User: A methionine at the very start of the chain sits in a loop beside this mostly helical site. The target is an HTH-like domain-containing protein from Pseudomonadota, and the binder is an antibody Fv.

Target: MAITTTLASIGEALEKSPRNGYVAELHLQVIKHHNALQNVTGKEFCEGLGIGTSFGTEFAKMKKIAPRLIQAGLDVDKL

Starting design: VH: EVQLVESGGGLVQPGGSLRLSCAASEFTLGKRIMSWVRQAPGKGLEWVSVILQGPPTYYADSVKGRFTISRDNSKNTLYLQMNSLRAEDTGVYYCARDTKSGIDYWGQGTLVTVSS VL: DIQMTQSPSSLSASVGDRVTITCQASQDISNDLNWYQQKPGKAPKLLIFDASKLQTGVPSRFSASGSGTDFTFTISSLQPEDIATYYCHQDKVLPSTFGQGTRLEIK

Co-folded model of the target and the binder:
């Protein structure tokens, strides 16, 4: 399913990020993959990745802003 | 180098149970998406189950309710508990490291034979 | 579930031949398509991922292309060690599914 492939990609990106860039990378990854994450709850996202449930708020925020960023010209394939 | 070593296969009667193990080396299994894939004799590959980086698990319809995937991070080991076994469960069971870029490492497989 | 249909089921070719195997998905899977090689008695080995990207250590005679529903796998110059069964695999949707396999033999 798209969620497993998507979570594998996001997990790898988070693992490679510097510690002081972890949350920034999380934000970018949720925006990059927002289409695949449309039917994924913040709880499912955090549990799937094995990260703290407090990141559910960040997940929801980034899913909410992603469409407008893309409409404005953001190319998610370059993220 | 990454290695996945399965064990626990064998001959079992229909309705029986078996637990497969997969020991991982050179990576932390608990931080990866891991799968079981099986292959009936002379047949193709069939995905069986996956466990995500966290606790969530998913199963093929043919095994739901009978099989349970799990892991023990302290032993860096993946498990497949197989209950209520049927003849159609016969095959080689591969432990698989599942990535965005396909399954990049496979174990050598362990044979499960379900026969009266 | 997404059905993956490979063609042909088997083929024989000579060393040096160009070999083409096709894979068709029952619905759009973008580029979430992988190719594996399985030699007799061995585990599968990943050759191609994301429809066209060559896995590290895989010889350049292997290539693949496609997106959506129609995918092609090619061996540009068949070598004796390429005797195997080849599988396509979609990982866009659970359950992930494999094609039926293509058995490749050398004449």

Where do they meet?

Expert: The light chain meets the target's Met1, Ala2 and Thr4. The heavy chain covers the helical face from Thr4 to Ser9 and a second helix's end, Glu47 to Leu49. All structures and binding changes here are computed, not observed.

Numbering is sequential along each chain. Binder residues are marked heavy or light, and unmarked residues are the target's. Each design is compared with the parent sequence, the best so far.

User: Heavy Ile33 in CDR-H1 rests against Thr4, Leu7 and Ala8. Does I33P make this a better binder?

Expert: Yes, in the prediction, and it becomes the parent sequence. The proline keeps only Ala8, and heavy Lys100 loses Thr5. Fewer contacts don't explain a gain, but the ring may stiffen the loop.

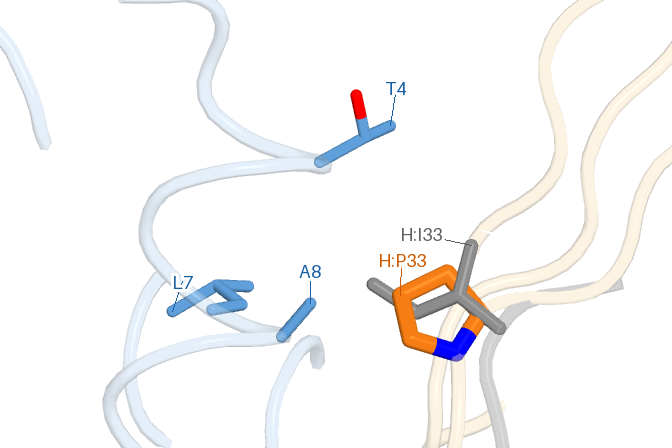
Heavy I33P beside Thr4, Leu7 and Ala8, with the old side chain gray, the new one orange and target residues blue. Here and below, any dashes link polar atoms that lie close in one sampled model; the text goes by what most predictions agree on, which may be fewer bonds.

User: Heavy Tyr58 in CDR-H2 grazes Ile3. What is the expected affinity change for Y58F?

Expert: A large predicted decrease, with no reliable bound structure. So faint a contact doesn't explain it, though the missing hydroxyl might have supported the loop.

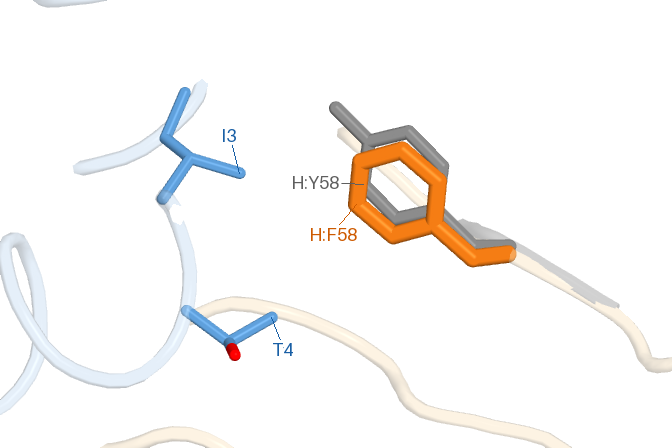
Heavy Y58F, overlaid on the parent's pose, near Ile3 and Thr4.

User: Light Asp32 in CDR-L1 hydrogen-bonds to Met1's backbone. Light Asp91 in CDR-L3 makes a backbone bond with Ala2 and leans on Thr5. With D32Y and D91G, would the binder lose grip?

Expert: Yes, its modelled grip loosens. The tyrosine only brushes Thr5, and the glycine brushes Ala2 and Thr5. Losing both hydrogen bonds probably hurts, though the changes can't be judged separately.

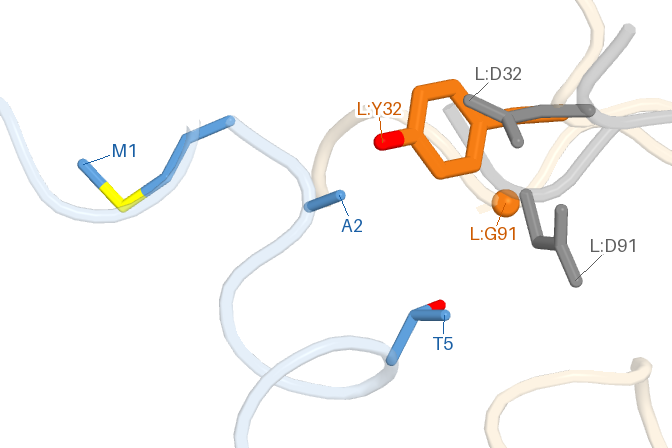
Light D32Y and D91G beside Met1, Ala2 and Thr5.

User: Light Leu94 in CDR-L3 skims Ala2 and Thr4. Will L94V let the binder engage more strongly?

Expert: No, about as strongly in the prediction, so the leucine stays. Valine settles against Thr4, suggesting that either aliphatic side chain serves.

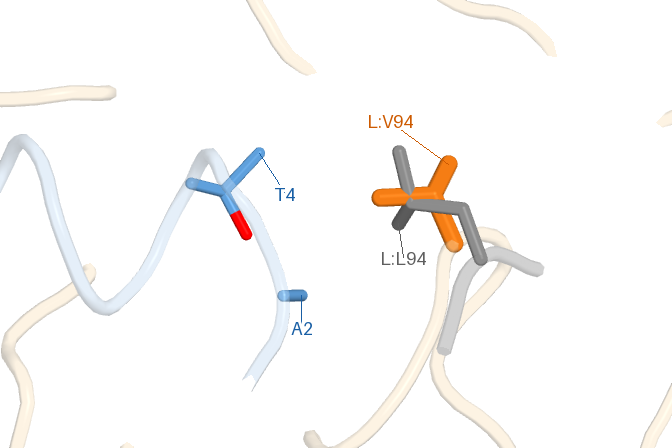
Light L94V beside Ala2 and Thr4.

User: Heavy Pro55 in CDR-H2 just reaches Glu47. Does P55W improve the binder?

Expert: No, it is predicted to be far worse, and its placement becomes uncertain. Proline may shape this turn, and tryptophan may be too bulky for it.

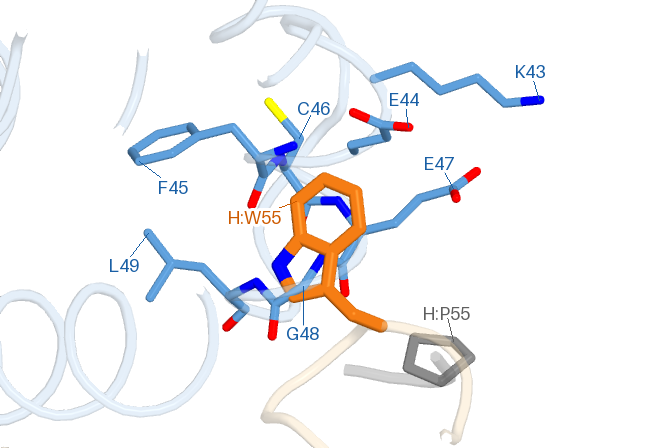
Heavy P55W, overlaid on the parent's pose, beside Lys43 through Leu49.

User: Next door, heavy Gly54 bonds backbone to backbone with Gly48. How should affinity change with G54M?

Expert: It is expected to fall sharply, and no dependable complex emerges. Glycine lets backbones approach closely and permits unusual turn angles, and methionine could spoil either.

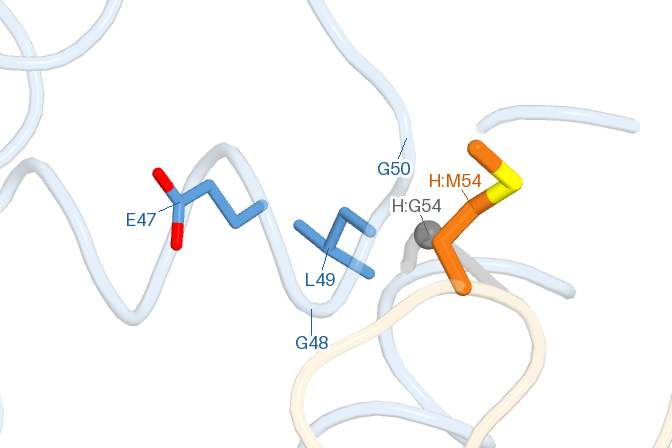
Heavy G54M beside Glu47, Gly48, Leu49 and Gly50.

User: Heavy Gln53 in CDR-H2 lies against Leu7 and Leu49 and hydrogen-bonds to the backbones of Leu7 and Gly48. Light Lys92 in CDR-L3 has a backbone bond with Ala2. Would Q53L with K92L loosen the grip?

Expert: Yes, greatly, in the prediction, leaving no trustworthy pose. Leucine lacks the amide that reaches Leu7's backbone, a plausible cause, but the light change may contribute.

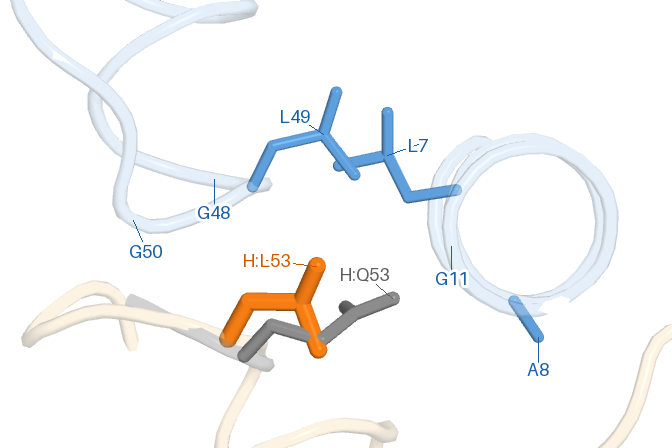
Heavy Q53L, overlaid on the parent's pose, near Leu7, Gly48 and Leu49.

User: Back at heavy Gly54 and its bond to Gly48, will G54I give stronger engagement?

Expert: No, much weaker is predicted, again without a settled pose. Branched isoleucine fares like flexible methionine, which suggests little room for a side chain.

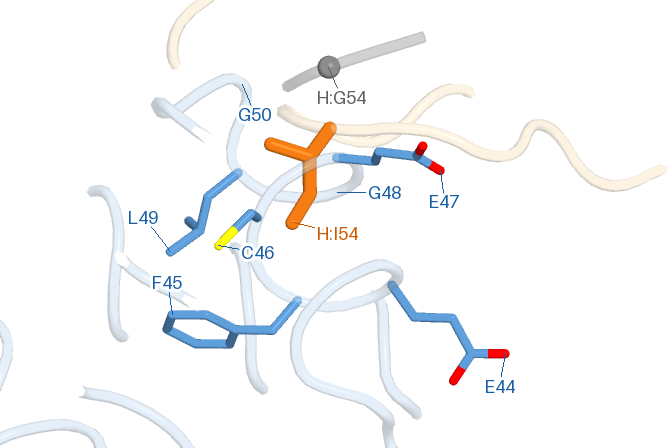
Heavy G54I, overlaid on the parent's pose, beside Glu44 through Gly50.

User: Heavy Lys100 in CDR-H3 rests on Ser9, while light Asp91 bonds to Ala2 and touches Thr5. Do K100S and D91E make a better binder?

Expert: Yes, a better one is predicted, and both enter the parent sequence. The serine keeps Ser9 and adds a hydrogen bond to Glu12, a likely benefit. The glutamate retains the Ala2 backbone bond but leaves Thr5.

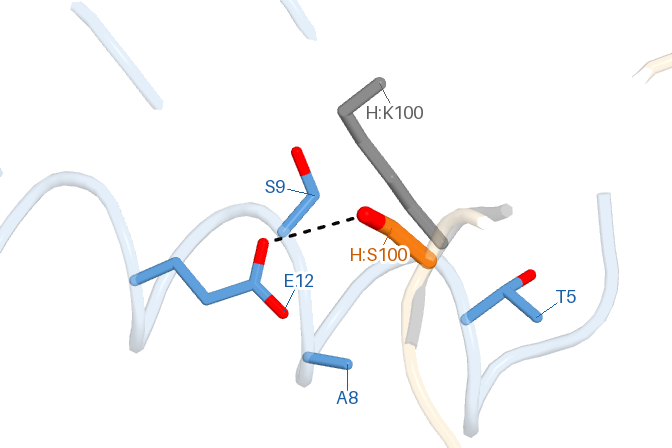
Heavy K100S beside Thr5, Ala8, Ser9 and Glu12.

User: Heavy Pro33 sits on Ala8, and heavy Gly54 bonds to Gly48. What is expected of affinity with P33D and G54A?

Expert: A steep computed drop, with no credible docking. Aspartate may put a charge against nonpolar Ala8, and even alanine may crowd the turn. Either could be responsible.

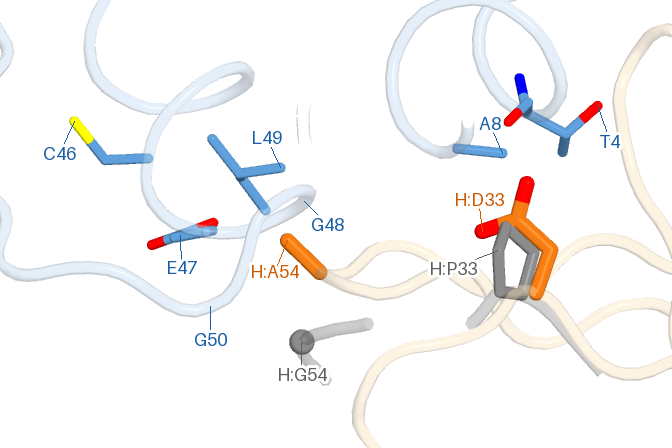
Heavy P33D and G54A, overlaid on the parent's pose, near Thr4, Ala8 and Gly48.

User: Heavy Ser100 touches Ser9 and hydrogen-bonds to Glu12. Would the reversal S100K cost grip?

Expert: Yes, the predicted grip loosens greatly. Lysine still touches Ser9 but loses the Glu12 bond. Since light Glu91 remains, this isolates the serine's value: a short hydroxyl seems to suit Glu12 better than a long positive side chain here.

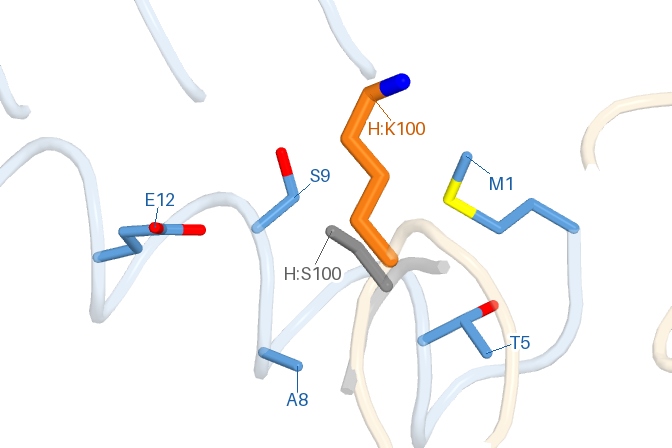
Heavy S100K near Thr5, Ala8, Ser9 and Glu12.

User: Heavy Pro33 contacts Ala8, and heavy Thr99 in CDR-H3 skims Thr5, Ala8 and Glu12. Will P33Y with T99N engage more strongly?

Expert: No, far less strongly in the prediction, and the binding position is unresolved. Tyrosine may be too large against the helix, though the asparagine can't be cleared.

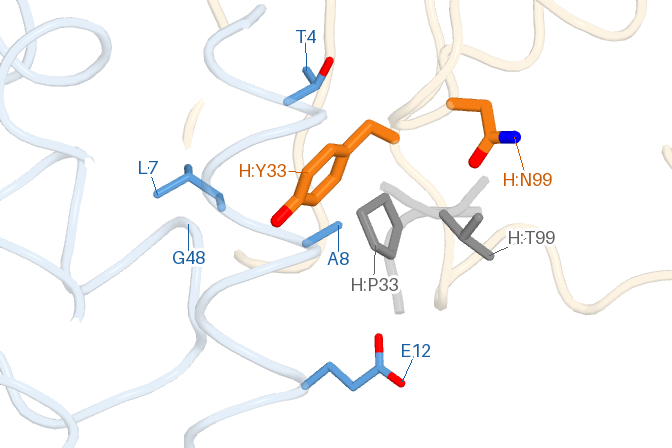
Heavy P33Y and T99N near Thr4, Leu7, Ala8 and Glu12.

User: Heavy Ser101 in CDR-H3 has no lasting target contact, and light Lys92 bonds to Ala2's backbone. Do heavy S101K and light K92D improve the binder?

Expert: Yes, as modelled, and both join the parent sequence. The aspartate keeps the Ala2 bond and adds one to Met1's backbone, while the lysine finds no steady partner. An acid may suit the target's positive amino terminus, but neither change is tested alone.

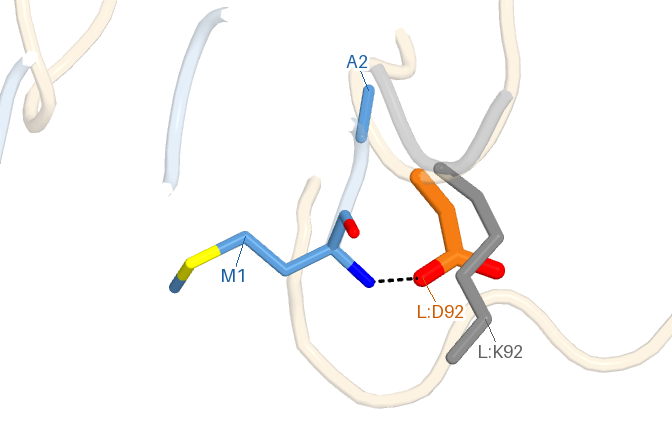
Light K92D beside Met1 and Ala2.

User: Heavy Leu52 in CDR-H2 nestles against Thr4 and Gly48, and heavy Thr99 grazes Ala8 and Glu12. What affinity change is expected for L52Y with T99I?

Expert: A large predicted decrease, with no convincing complex. Tyrosine might not fit where the two helices meet, or isoleucine might disturb CDR-H3.

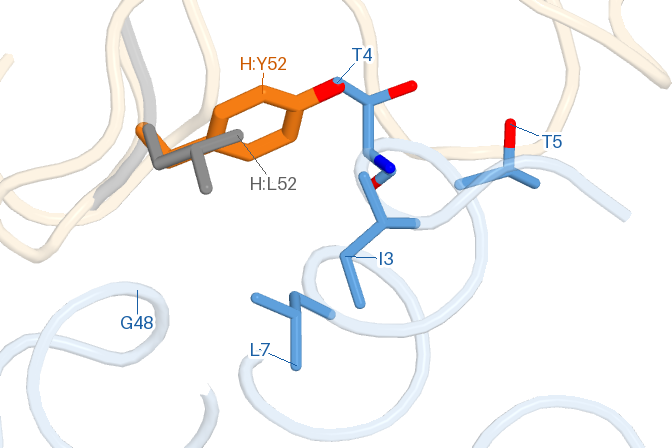
Heavy L52Y, overlaid on the parent's pose, near Thr4, Leu7 and Gly48.

User: Heavy Arg32 in CDR-H1 forms a salt bridge with Glu15, and light Val93 in CDR-L3 brushes Ala2. Would R32K with V93T lose grip?

Expert: No, the computed grip stays about the same, and the parent sequence stands. Lysine keeps the bridge and threonine brushes Ala2, as befits similar charge and shape.

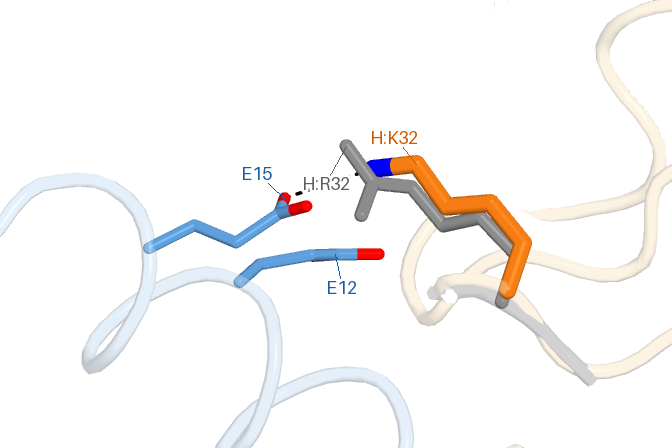
Heavy R32K beside Glu12 and Glu15.

User: With heavy Arg32 still bridging to Glu15, will R32Y let the binder engage more strongly?

Expert: Yes, more strongly in the prediction, so it is carried forward. Tyrosine gives up the bridge and only grazes Glu12, but heavy Lys31 now lies against Glu15. That neighbour may be taking over the arginine's role.

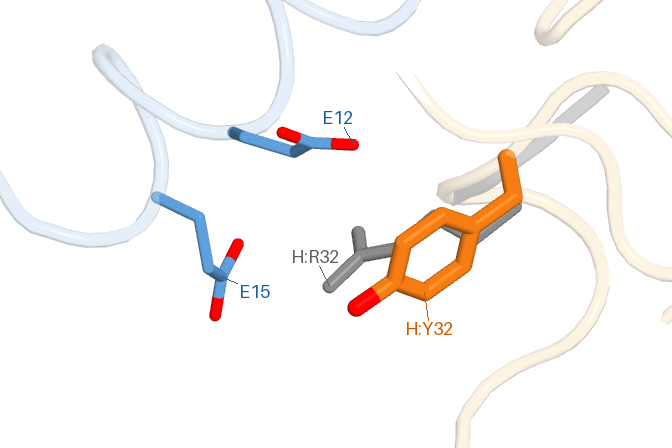
Heavy R32Y beside Glu12 and Glu15.

User: Heavy Asp104 in CDR-H3 makes no steady target contact. Does D104E make a better binder?

Expert: No, a worse one is predicted, and the aspartate stays. Glutamate has no steady contact either, so the interface offers no explanation. The extra length might unsettle the loop's base.

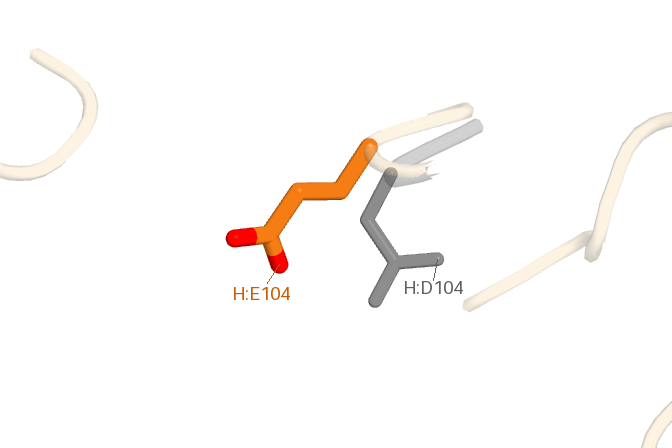
Heavy D104E, with no target residue close enough to draw.

User: Heavy Asp98 in CDR-H3 lightly touches Ala8. What is the expected affinity change for D98H?

Expert: A predicted increase, and the change is kept. Histidine rests on Thr4, while heavy Val50, heavy Leu52 and light Leu94 lose their packing there. A largely neutral ring may cover Thr4 better than a carboxylate can.

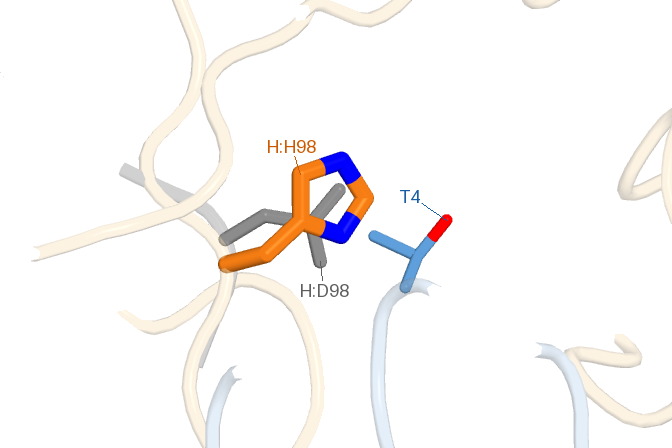
Heavy D98H beside Thr4.

User: Which design comes out best overall?

Expert: That last one, with heavy R32Y, I33P, D98H, K100S and S101K, and light D91E and K92D. It is predicted to bind far better than the start, with a confidently modelled interface.

Final design: VH: EVQLVESGGGLVQPGGSLRLSCAASEFTLGKYPMSWVRQAPGKGLEWVSVILQGPPTYYADSVKGRFTISRDNSKNTLYLQMNSLRAEDTGVYYCARHTSKGIDYWGQGTLVTVSS VL: DIQMTQSPSSLSASVGDRVTITCQASQDISNDLNWYQQKPGKAPKLLIFDASKLQTGVPSRFSASGSGTDFTFTISSLQPEDIATYYCHQEDVLPSTFGQGTRLEIK

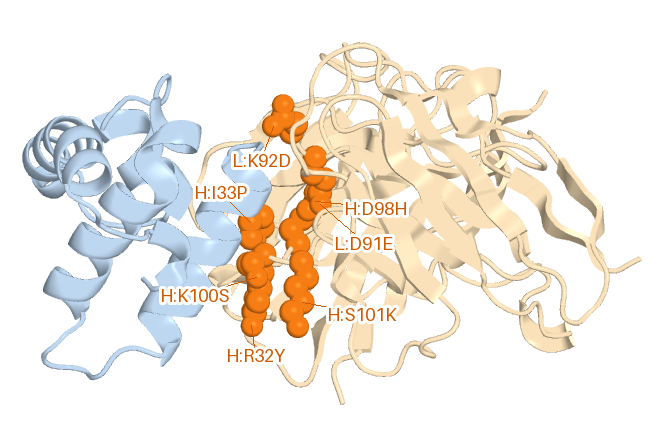
The final complex, with the target pale blue, the binder pale orange and side chains that differ from the start as orange spheres.

User: So what does this target want from a binder?

Expert: The predictions favor hydrogen bonds to its exposed backbone. Light Asp32 and Asp92 bond to Met1, and the backbones of light Glu91 and Asp92 bond to Ala2. Heavy Gln53 offers its amide to Leu7 and, with heavy Gly54, binds Gly48 backbone to backbone. Heavy Leu52 and Pro56 supply nonpolar packing around Gly48.

Along the first helix, they favor compact rings, with heavy Pro33 on Thr4 and Ala8 and heavy His98 on Thr4. Glu12 suits the short hydroxyl of heavy Ser100. Glu15 forms a salt bridge with heavy Lys31 in the final model, with tyrosine preferred at heavy 32.

They disfavor side chains at heavy 54, tryptophan at heavy 55 and lysine at heavy 100. Tyrosine at heavy 33 or 52 is suspect, though only tested alongside other changes. Heavy Tyr58 and Asp104 are best retained, since even conservative changes there weaken predicted binding despite little or no target contact.